Engineer: The target is an SRPBCC-family protein from Burkholderiales, and the sequence may cover just one domain of it. The binder is a 63-residue minibinder.
Target sequence: MPMIVVKDLIEEPIAKVWELVKNIEDYPRFMKPVREVKILSKNGDTIEAEWEIELKGSLLRWSEREICRPQDYRIDFAQIEGDLEKFEGHWDLKAVSQHATEVELLVDFEIGIPMLRDMLNPVAEKALRENAITMLRSFKAAECD
Starting binder sequence: SEARRRLIKAIRQQLKRITIMWNVSRQLKKESGSSDDVAYYALAMRELSKLYTYKAKLLKKVL

Modelled complex:
Amino acid sequence: MPMIVVKDLIEEPIAKVWELVKNIEDYPRFMKPVREVKILSKNGDTIEAEWEIELKGSLLRWSEREICRPQDYRIDFAQIEGDLEKFEGHWDLKAVSQHATEVELLVDFEIGIPMLRDMLNPVAEKALRENAITMLRSFKAAECD
Amino acid sequence: SEARRRLIKAIRQQLKRITIMWNVSRQLKKESGSSDDVAYYALAMRELSKLYTYKAKLLKKVL
Repeated sequence: MPMIVVKDLIEEPIAKVWELVKNIEDYPRFMKPVREVKILSKNGDTIEAEWEIELKGSLLRWSEREICRPQDYRIDFAQIEGDLEKFEGHWDLKAVSQHATEVELLVDFEIGIPMLRDMLNPVAEKALRENAITMLRSFKAAECD
Repeated sequence: SEARRRLIKAIRQQLKRITIMWNVSRQLKKESGSSDDVAYYALAMRELSKLYTYKAKLLKKVL
């Protein structure tokens, strides 16, 4: 099962980083790979949202359910339907100190071209990993006031 | 028929995934400078796209 884990350190308190990470509607403003995030519904800690990202010049579009767990500084997400067969994972934050936060993005995916799975998984993994790195790096730029 | 519509939709979804991966492969080739593996992937994806396009056309005409 192909999986990407990317981590980055943000030199801000965890509460401040959490506000950045959970505000997904704002991602297109500062996160280059993210073209659109549209909230479809919100019910307590559960959000359904439509996403569009750029992946190496192609557009990927999907809808997903997100469960926010603010006491754990965690968001679990899972694709409802979209361009790939499976796209799910989590955001997870951990305080490294009172002034520094580690952000983790985990993505578990399946392309959905079974005949070419072994050939294409490394390609998709590389492209998705590079996008994830860019996304996490973007939070450092956004922390500027 | 509903079964026919679902099959055509599934083929079209496969074609979209193939197109996405072909474009991603081509762009990664451009960035890395490695032509051998990515060129082979692009050719394979192109031939598979032709096959799925033909199957979709056949289903529209025959079924």
What does the binding site look like?

Analyst: It is a greasy patch with charged edges. Target residues Leu116, Met119, Leu120 and Val123 supply much of the greasy surface, next to a loop holding Ile111, Gly112 and Ile113. Leu55, Lys56, Ser58 and Leu60 lie to one side, and Asp83 and Glu85 add negative charge. Binder helix 1 covers most of this: Arg17 pairs with Glu85, Lys16 with Asp83 and Glu31 with Lys56, while Met21, Val24 and Leu28 pack on the target. From helix 2, Tyr41, Met45 and Leu48 reach the greasy part. Nothing here is measured in a laboratory; structures and binding effects alike are computational predictions.

Engineer: The starting design is the first baseline. Does the Asn23Gln mutant gain or lose affinity for the target?

Analyst: Neither; the predicted affinity of Asn23Gln is about the same, so the baseline stays. On helix 1, Asn23 hydrogen-bonds to target Ser58. Gln23 loses that bond but packs on Gly57 and Ser58. The longer side chain is still polar, which may be why the swap is tolerated.

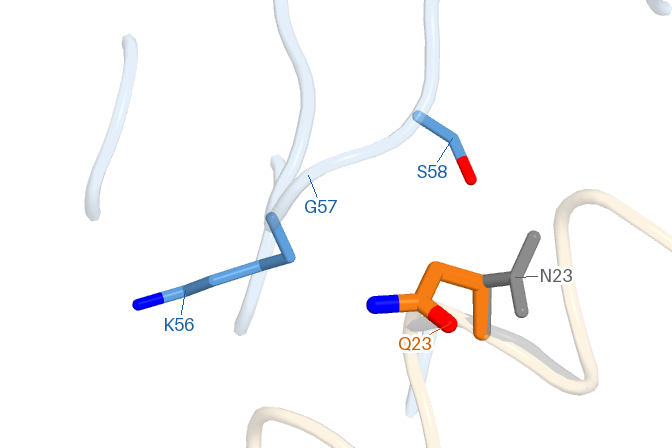
Close-up of Asn23Gln with target residues Lys56, Gly57 and Ser58; the old side chain is gray, the new one orange and the target blue. In every panel, a dashed line is a polar contact in that particular model; the discussion ignores those that don't recur across predictions.

Engineer: What should I expect if Ser25Phe is applied to the binder?

Analyst: Expect much stronger binding from Ser25Phe, according to the predictions; it becomes the new baseline. Ser25, on helix 1, only grazes target Leu120 and Val123, whereas Phe25 packs firmly on both. A large aromatic ring plausibly suits this greasy surface better than a small polar side chain. Elsewhere, Tyr40 gains a hydrogen bond to the backbone of target Met119 and Leu43 packs on Met119, though Leu28 loses Val123 and Lys126.

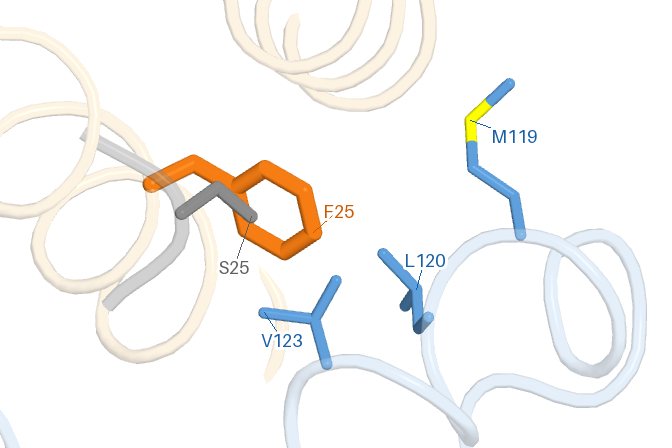
Close-up of Ser25Phe with target residues Met119, Leu120 and Val123.

Engineer: Is the Leu43Ala mutant worth synthesizing if I want tighter binding?

Analyst: Probably not; Leu43Ala is predicted to bind about as well as the baseline, which is kept. Leu43 on helix 2 packs on target Met119, and the shorter Ala43 makes no lasting contact. That contact seems to contribute little here.

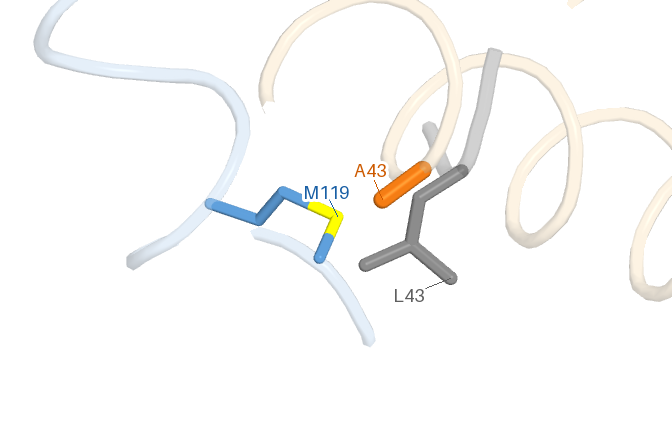
Close-up of Leu43Ala with target residue Met119.

Engineer: Does Lys29Ala bring about stronger binding than the baseline?

Analyst: No; Lys29Ala matches the baseline in the predictions and isn't carried forward. Residue 29 is on helix 1 and has no steady target contact as either lysine or alanine, so a small effect is unsurprising. Met21 does lose its packing on target Ile113.

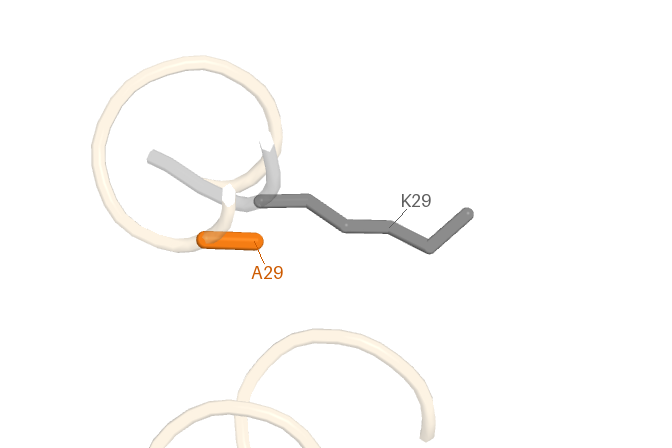
Close-up of Lys29Ala; no target residue is close enough to be drawn.

Engineer: Would Lys29Ala+Lys55Leu+Leu63Gln damage the interface?

Analyst: No, binding likely holds: Lys29Ala+Lys55Leu+Leu63Gln is predicted level with the baseline, which remains in place. None of the three positions steadily touches the target before or after. Met21 loses Ile113 and Leu51 loses target Met115, apparently at little cost.

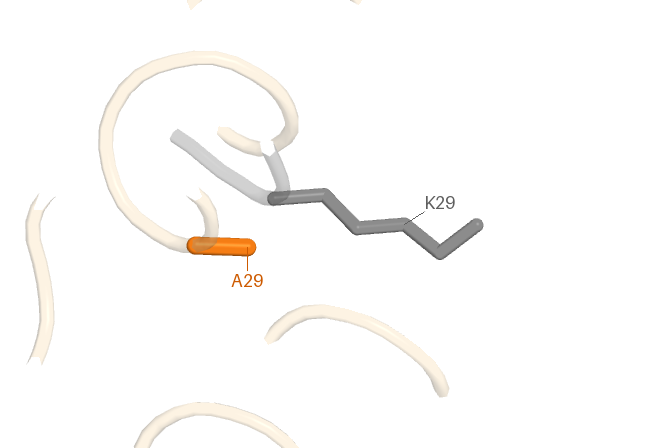
Close-up of Lys29Ala in the triple mutant; no target residue is close enough to be drawn.

Engineer: How do Phe25Ser+Lys29Ala+Leu43Ala, taken together, affect the favourability of binding?

Analyst: It goes up, by prediction: Phe25Ser+Lys29Ala+Leu43Ala is better than the baseline and replaces it. This is surprising, because Ser25 gives up Leu120 and only brushes Val123, while Ala43 touches Met119 lightly. In return, Met21 and Leu28 pack on Val123 again, and Leu28 regains Lys126. Perhaps losing the bulky ring lets these neighbours settle back, but the three changes can't be separated. In the Phe25 background, neither Lys29Ala nor Leu43Ala made a difference alone.

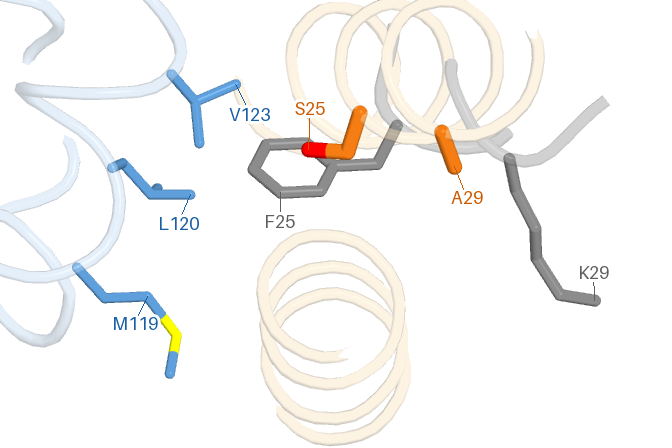
Close-up of Phe25Ser and Lys29Ala with target residues Met119, Leu120 and Val123.

Engineer: From this new baseline, does the Glu47Arg mutant gain or lose affinity?

Analyst: Neither; Glu47Arg has roughly unchanged predicted affinity, and the baseline stands. Glu47 on helix 2 packs on target Leu116 and Met119, and Arg47 does the same. Since those neighbours are uncharged, reversing the charge may matter little.

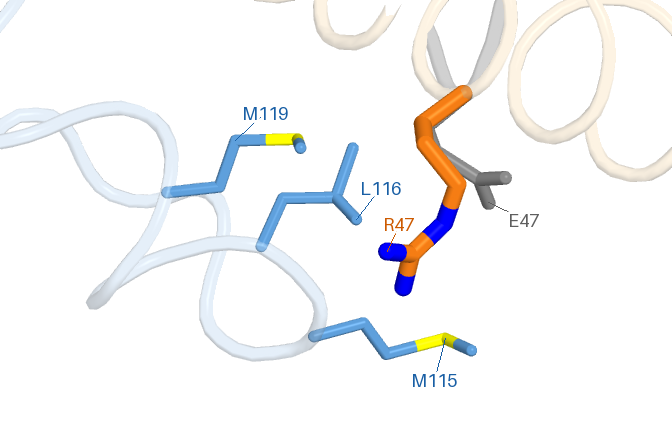
Close-up of Glu47Arg with target residues Met115, Leu116 and Met119.

Engineer: What would you expect from Arg17Val+Ile20Trp+Leu51Ser?

Analyst: Expect weaker binding, likely; Arg17Val+Ile20Trp+Leu51Ser is predicted worse and is dropped. Arg17 bonds to the backbone of target Asp83 and Gly112 and forms a salt bridge with Glu85. Val17, uncharged, can do neither, and packs only on Asp83 and Ile113. Trp20 finds greasy partners in Leu55, Leu60 and Leu84, but Ser51 nearly loses Leu116. Losing the arginine is a plausible cause, though the changes came together.

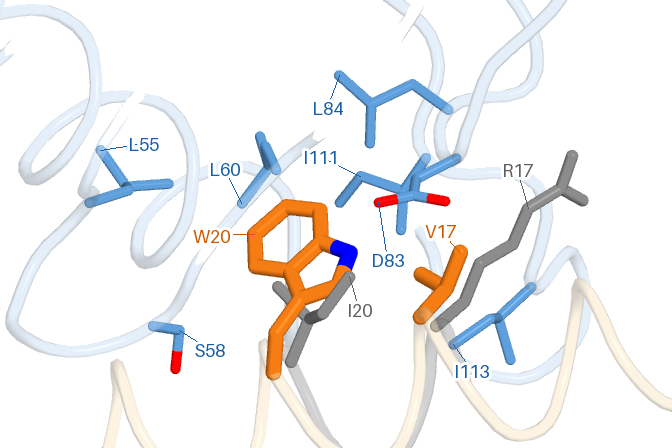
Close-up of Arg17Val and Ile20Trp with target residues Leu55, Ser58, Leu60, Asp83, Leu84, Ile111 and Ile113.

Engineer: Is the Ile18Val mutant worth synthesizing for tighter binding?

Analyst: Probably not; binding looks unchanged for Ile18Val in the predictions, so the baseline holds. Ile18 on helix 1 packs on target Ile113, and the slightly smaller Val18 only skims it. Both are greasy, and the difference in size seems too small to matter.

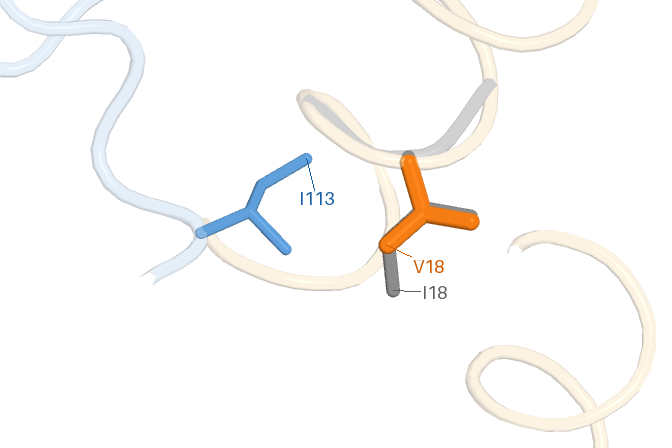
Close-up of Ile18Val with target residue Ile113.

Engineer: Does Lys16Leu+Val24Ile+Gln27Glu give stronger binding than the baseline?

Analyst: No; Lys16Leu+Val24Ile+Gln27Glu is predicted to match it, and the baseline is retained. Leu16 still packs on target Asp83 but can't keep lysine's salt bridge. Ile24 holds Leu55 and Lys56 just as Val24 does, and Glu27 stays on Lys56. The lost salt bridge may be worth little, or another change may offset it; the contacts don't settle which.

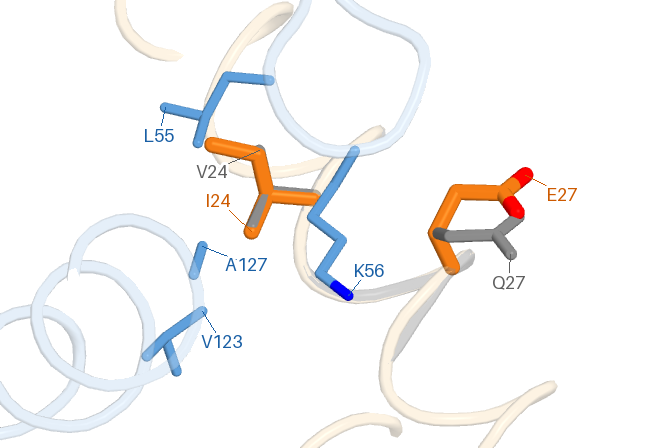
Close-up of Val24Ile and Gln27Glu with target residues Leu55, Lys56, Val123 and Ala127.

Engineer: Does Leu48Met damage the interface?

Analyst: No, binding likely holds with Leu48Met, with no predicted gain to displace the baseline. Leu48 on helix 2 packs on target Leu116 and Leu120, and so does Met48. The two side chains are similarly greasy, which fits the result.

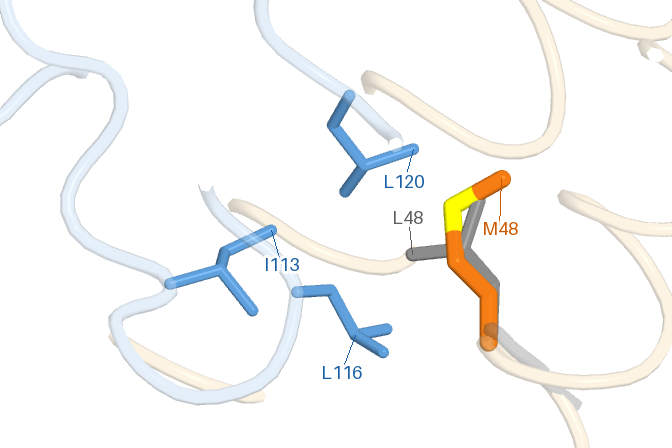
Close-up of Leu48Met with target residues Ile113, Leu116 and Leu120.

Engineer: How is the favourability of binding affected by Asn23Thr+Gln27Asp+Ala44Lys?

Analyst: It goes down sharply, by prediction; Asn23Thr+Gln27Asp+Ala44Lys is far worse than the baseline and is rejected. Thr23 swaps the Ser58 hydrogen bond for packing on Gly57 and Ser58, Asp27 stays on Lys56, and Lys44 stays on Met119. Nearby on helix 2, Tyr40 loses its bond to the Met119 backbone and its packing on Val123, and Glu47 loses Leu116. A long, charged lysine in place of a small alanine may disturb this greasy region, but no single change is isolated.

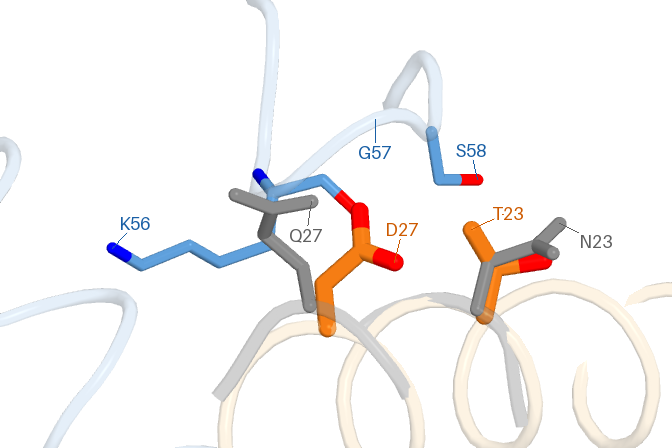
Close-up of Asn23Thr and Gln27Asp with target residues Lys56, Gly57 and Ser58.

Engineer: Does the Leu51Met mutant gain or lose affinity?

Analyst: Neither; Leu51Met is predicted about equal, leaving the baseline as it was. Leu51 on helix 2 packs on target Leu116, while Met51 also reaches Ile113 and Met115. Met21 loses Ile113 at the same time, which may cancel the benefit.

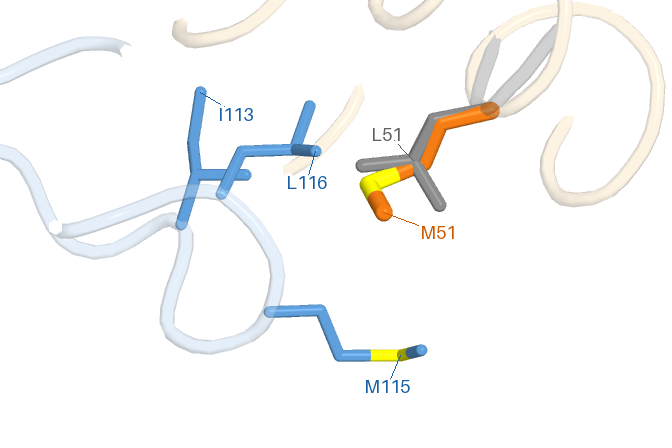
Close-up of Leu51Met with target residues Ile113, Met115 and Leu116.

Engineer: What would you expect if Glu47Asp were applied?

Analyst: Expect roughly unchanged binding from Glu47Asp, so the baseline continues. Asp47 is shorter but has the same charge, and it still packs on target Leu116 and Met119.

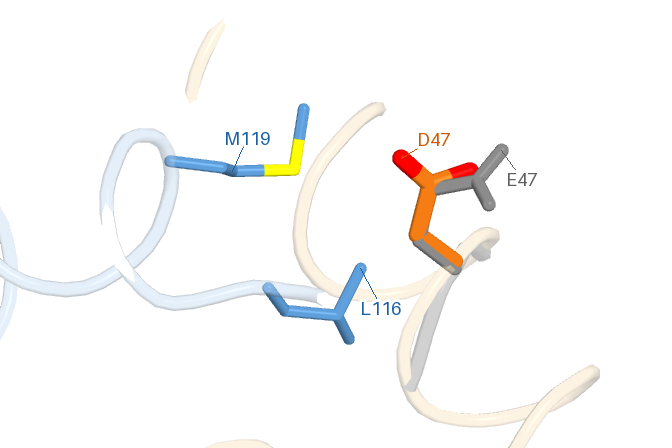
Close-up of Glu47Asp with target residues Leu116 and Met119.

Engineer: Is Ser25Phe+Tyr40Leu+Glu47Ile worth synthesizing?

Analyst: No, it probably binds worse; Ser25Phe+Tyr40Leu+Glu47Ile is predicted weaker than the baseline, which survives. Phe25 packs on target Leu120 and Val123, and Ile47 keeps Leu116 and Met119. But Leu40 has no steady contact, whereas Tyr40 packs on Met119 and Val123 and hydrogen-bonds to the Met119 backbone. Leucine's side chain can't form that bond, a likely part of the loss. Met21 also loses Ile113 and Val123.

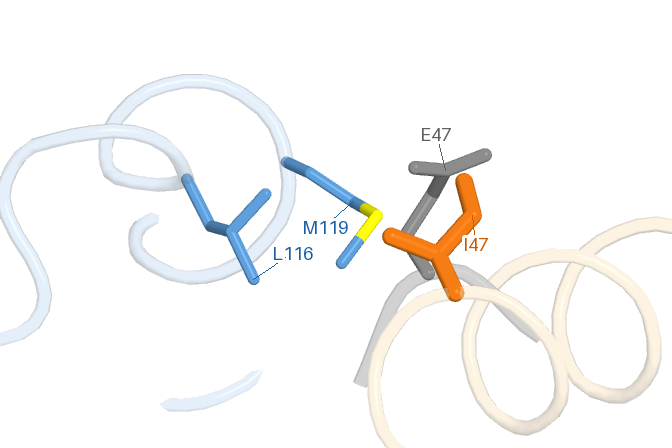
Close-up of Glu47Ile with target residues Leu116 and Met119.

Engineer: Does Lys16Arg+Arg26Lys+Leu48Asn result in stronger binding than the baseline?

Analyst: No; Lys16Arg+Arg26Lys+Leu48Asn matches the baseline in the predictions and doesn't replace it. Arg16 keeps the salt bridge with target Asp83 and adds a bond to the Leu59 backbone, but sits near the like-charged Arg61. Residue 26 has no steady contact either way. Asn48 loses Leu116, and Arg17 loses its salt bridge with Glu85. Gains and losses may balance.

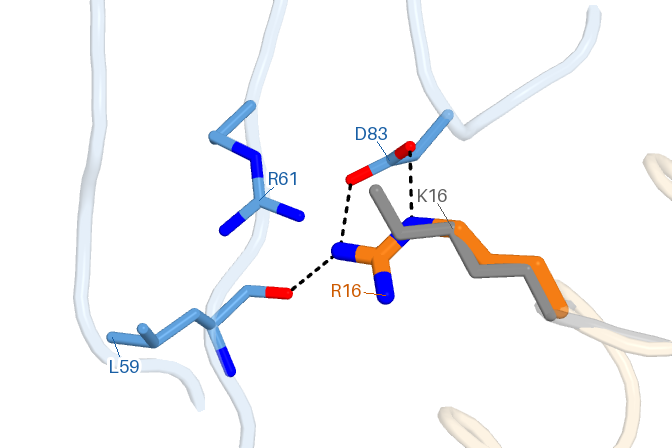
Close-up of Lys16Arg with target residues Leu59, Arg61 and Asp83.

Engineer: Which design is best overall, then?

Analyst: The one that came from Phe25Ser+Lys29Ala+Leu43Ala. Since Ser25 is the original residue, it differs from the start only by Lys29Ala+Leu43Ala, and it is predicted to bind far better than the start.
Final binder sequence: SEARRRLIKAIRQQLKRITIMWNVSRQLAKESGSSDDVAYYAAAMRELSKLYTYKAKLLKKVL

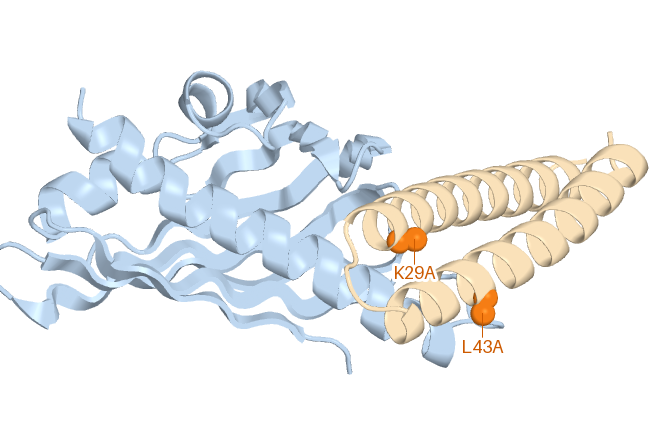
The whole final complex, with the target in pale blue, the binder in pale orange and the side chains that differ from the start as orange spheres.

Engineer: What does this target want from a binder?

Analyst: The predictions favor a greasy helix 1 face, with Met21, Val24 and Leu28 against target Val123, Leu55 and Lys56. Position 24 accepts isoleucine, and 18 accepts valine. At 17, a positive side chain that can hydrogen-bond suits Glu85 and the nearby backbone; valine there appeared in a weaker mutant, though the salt bridge alone may not be decisive. Position 16 is more forgiving, and 23 tolerates glutamine.

On helix 2, keep Tyr40 for Met119 and Val123, and a small residue at 44; replacing either was part of a predicted loss. Greasy side chains suit 48 and 51, where methionine also serves. Position 47 is permissive: arginine and aspartate both hold.

Position 25 depends on its surroundings. Phenylalanine helped greatly in the starting design, yet returning to serine was part of a later gain. Alanine at 29 and 43 works as a pair in the best design, but with so little direct contact at either position, the contacts don't fully explain why. Above all, avoid trading away Arg17 or Tyr40, or placing a lysine at 44, without testing each change alone.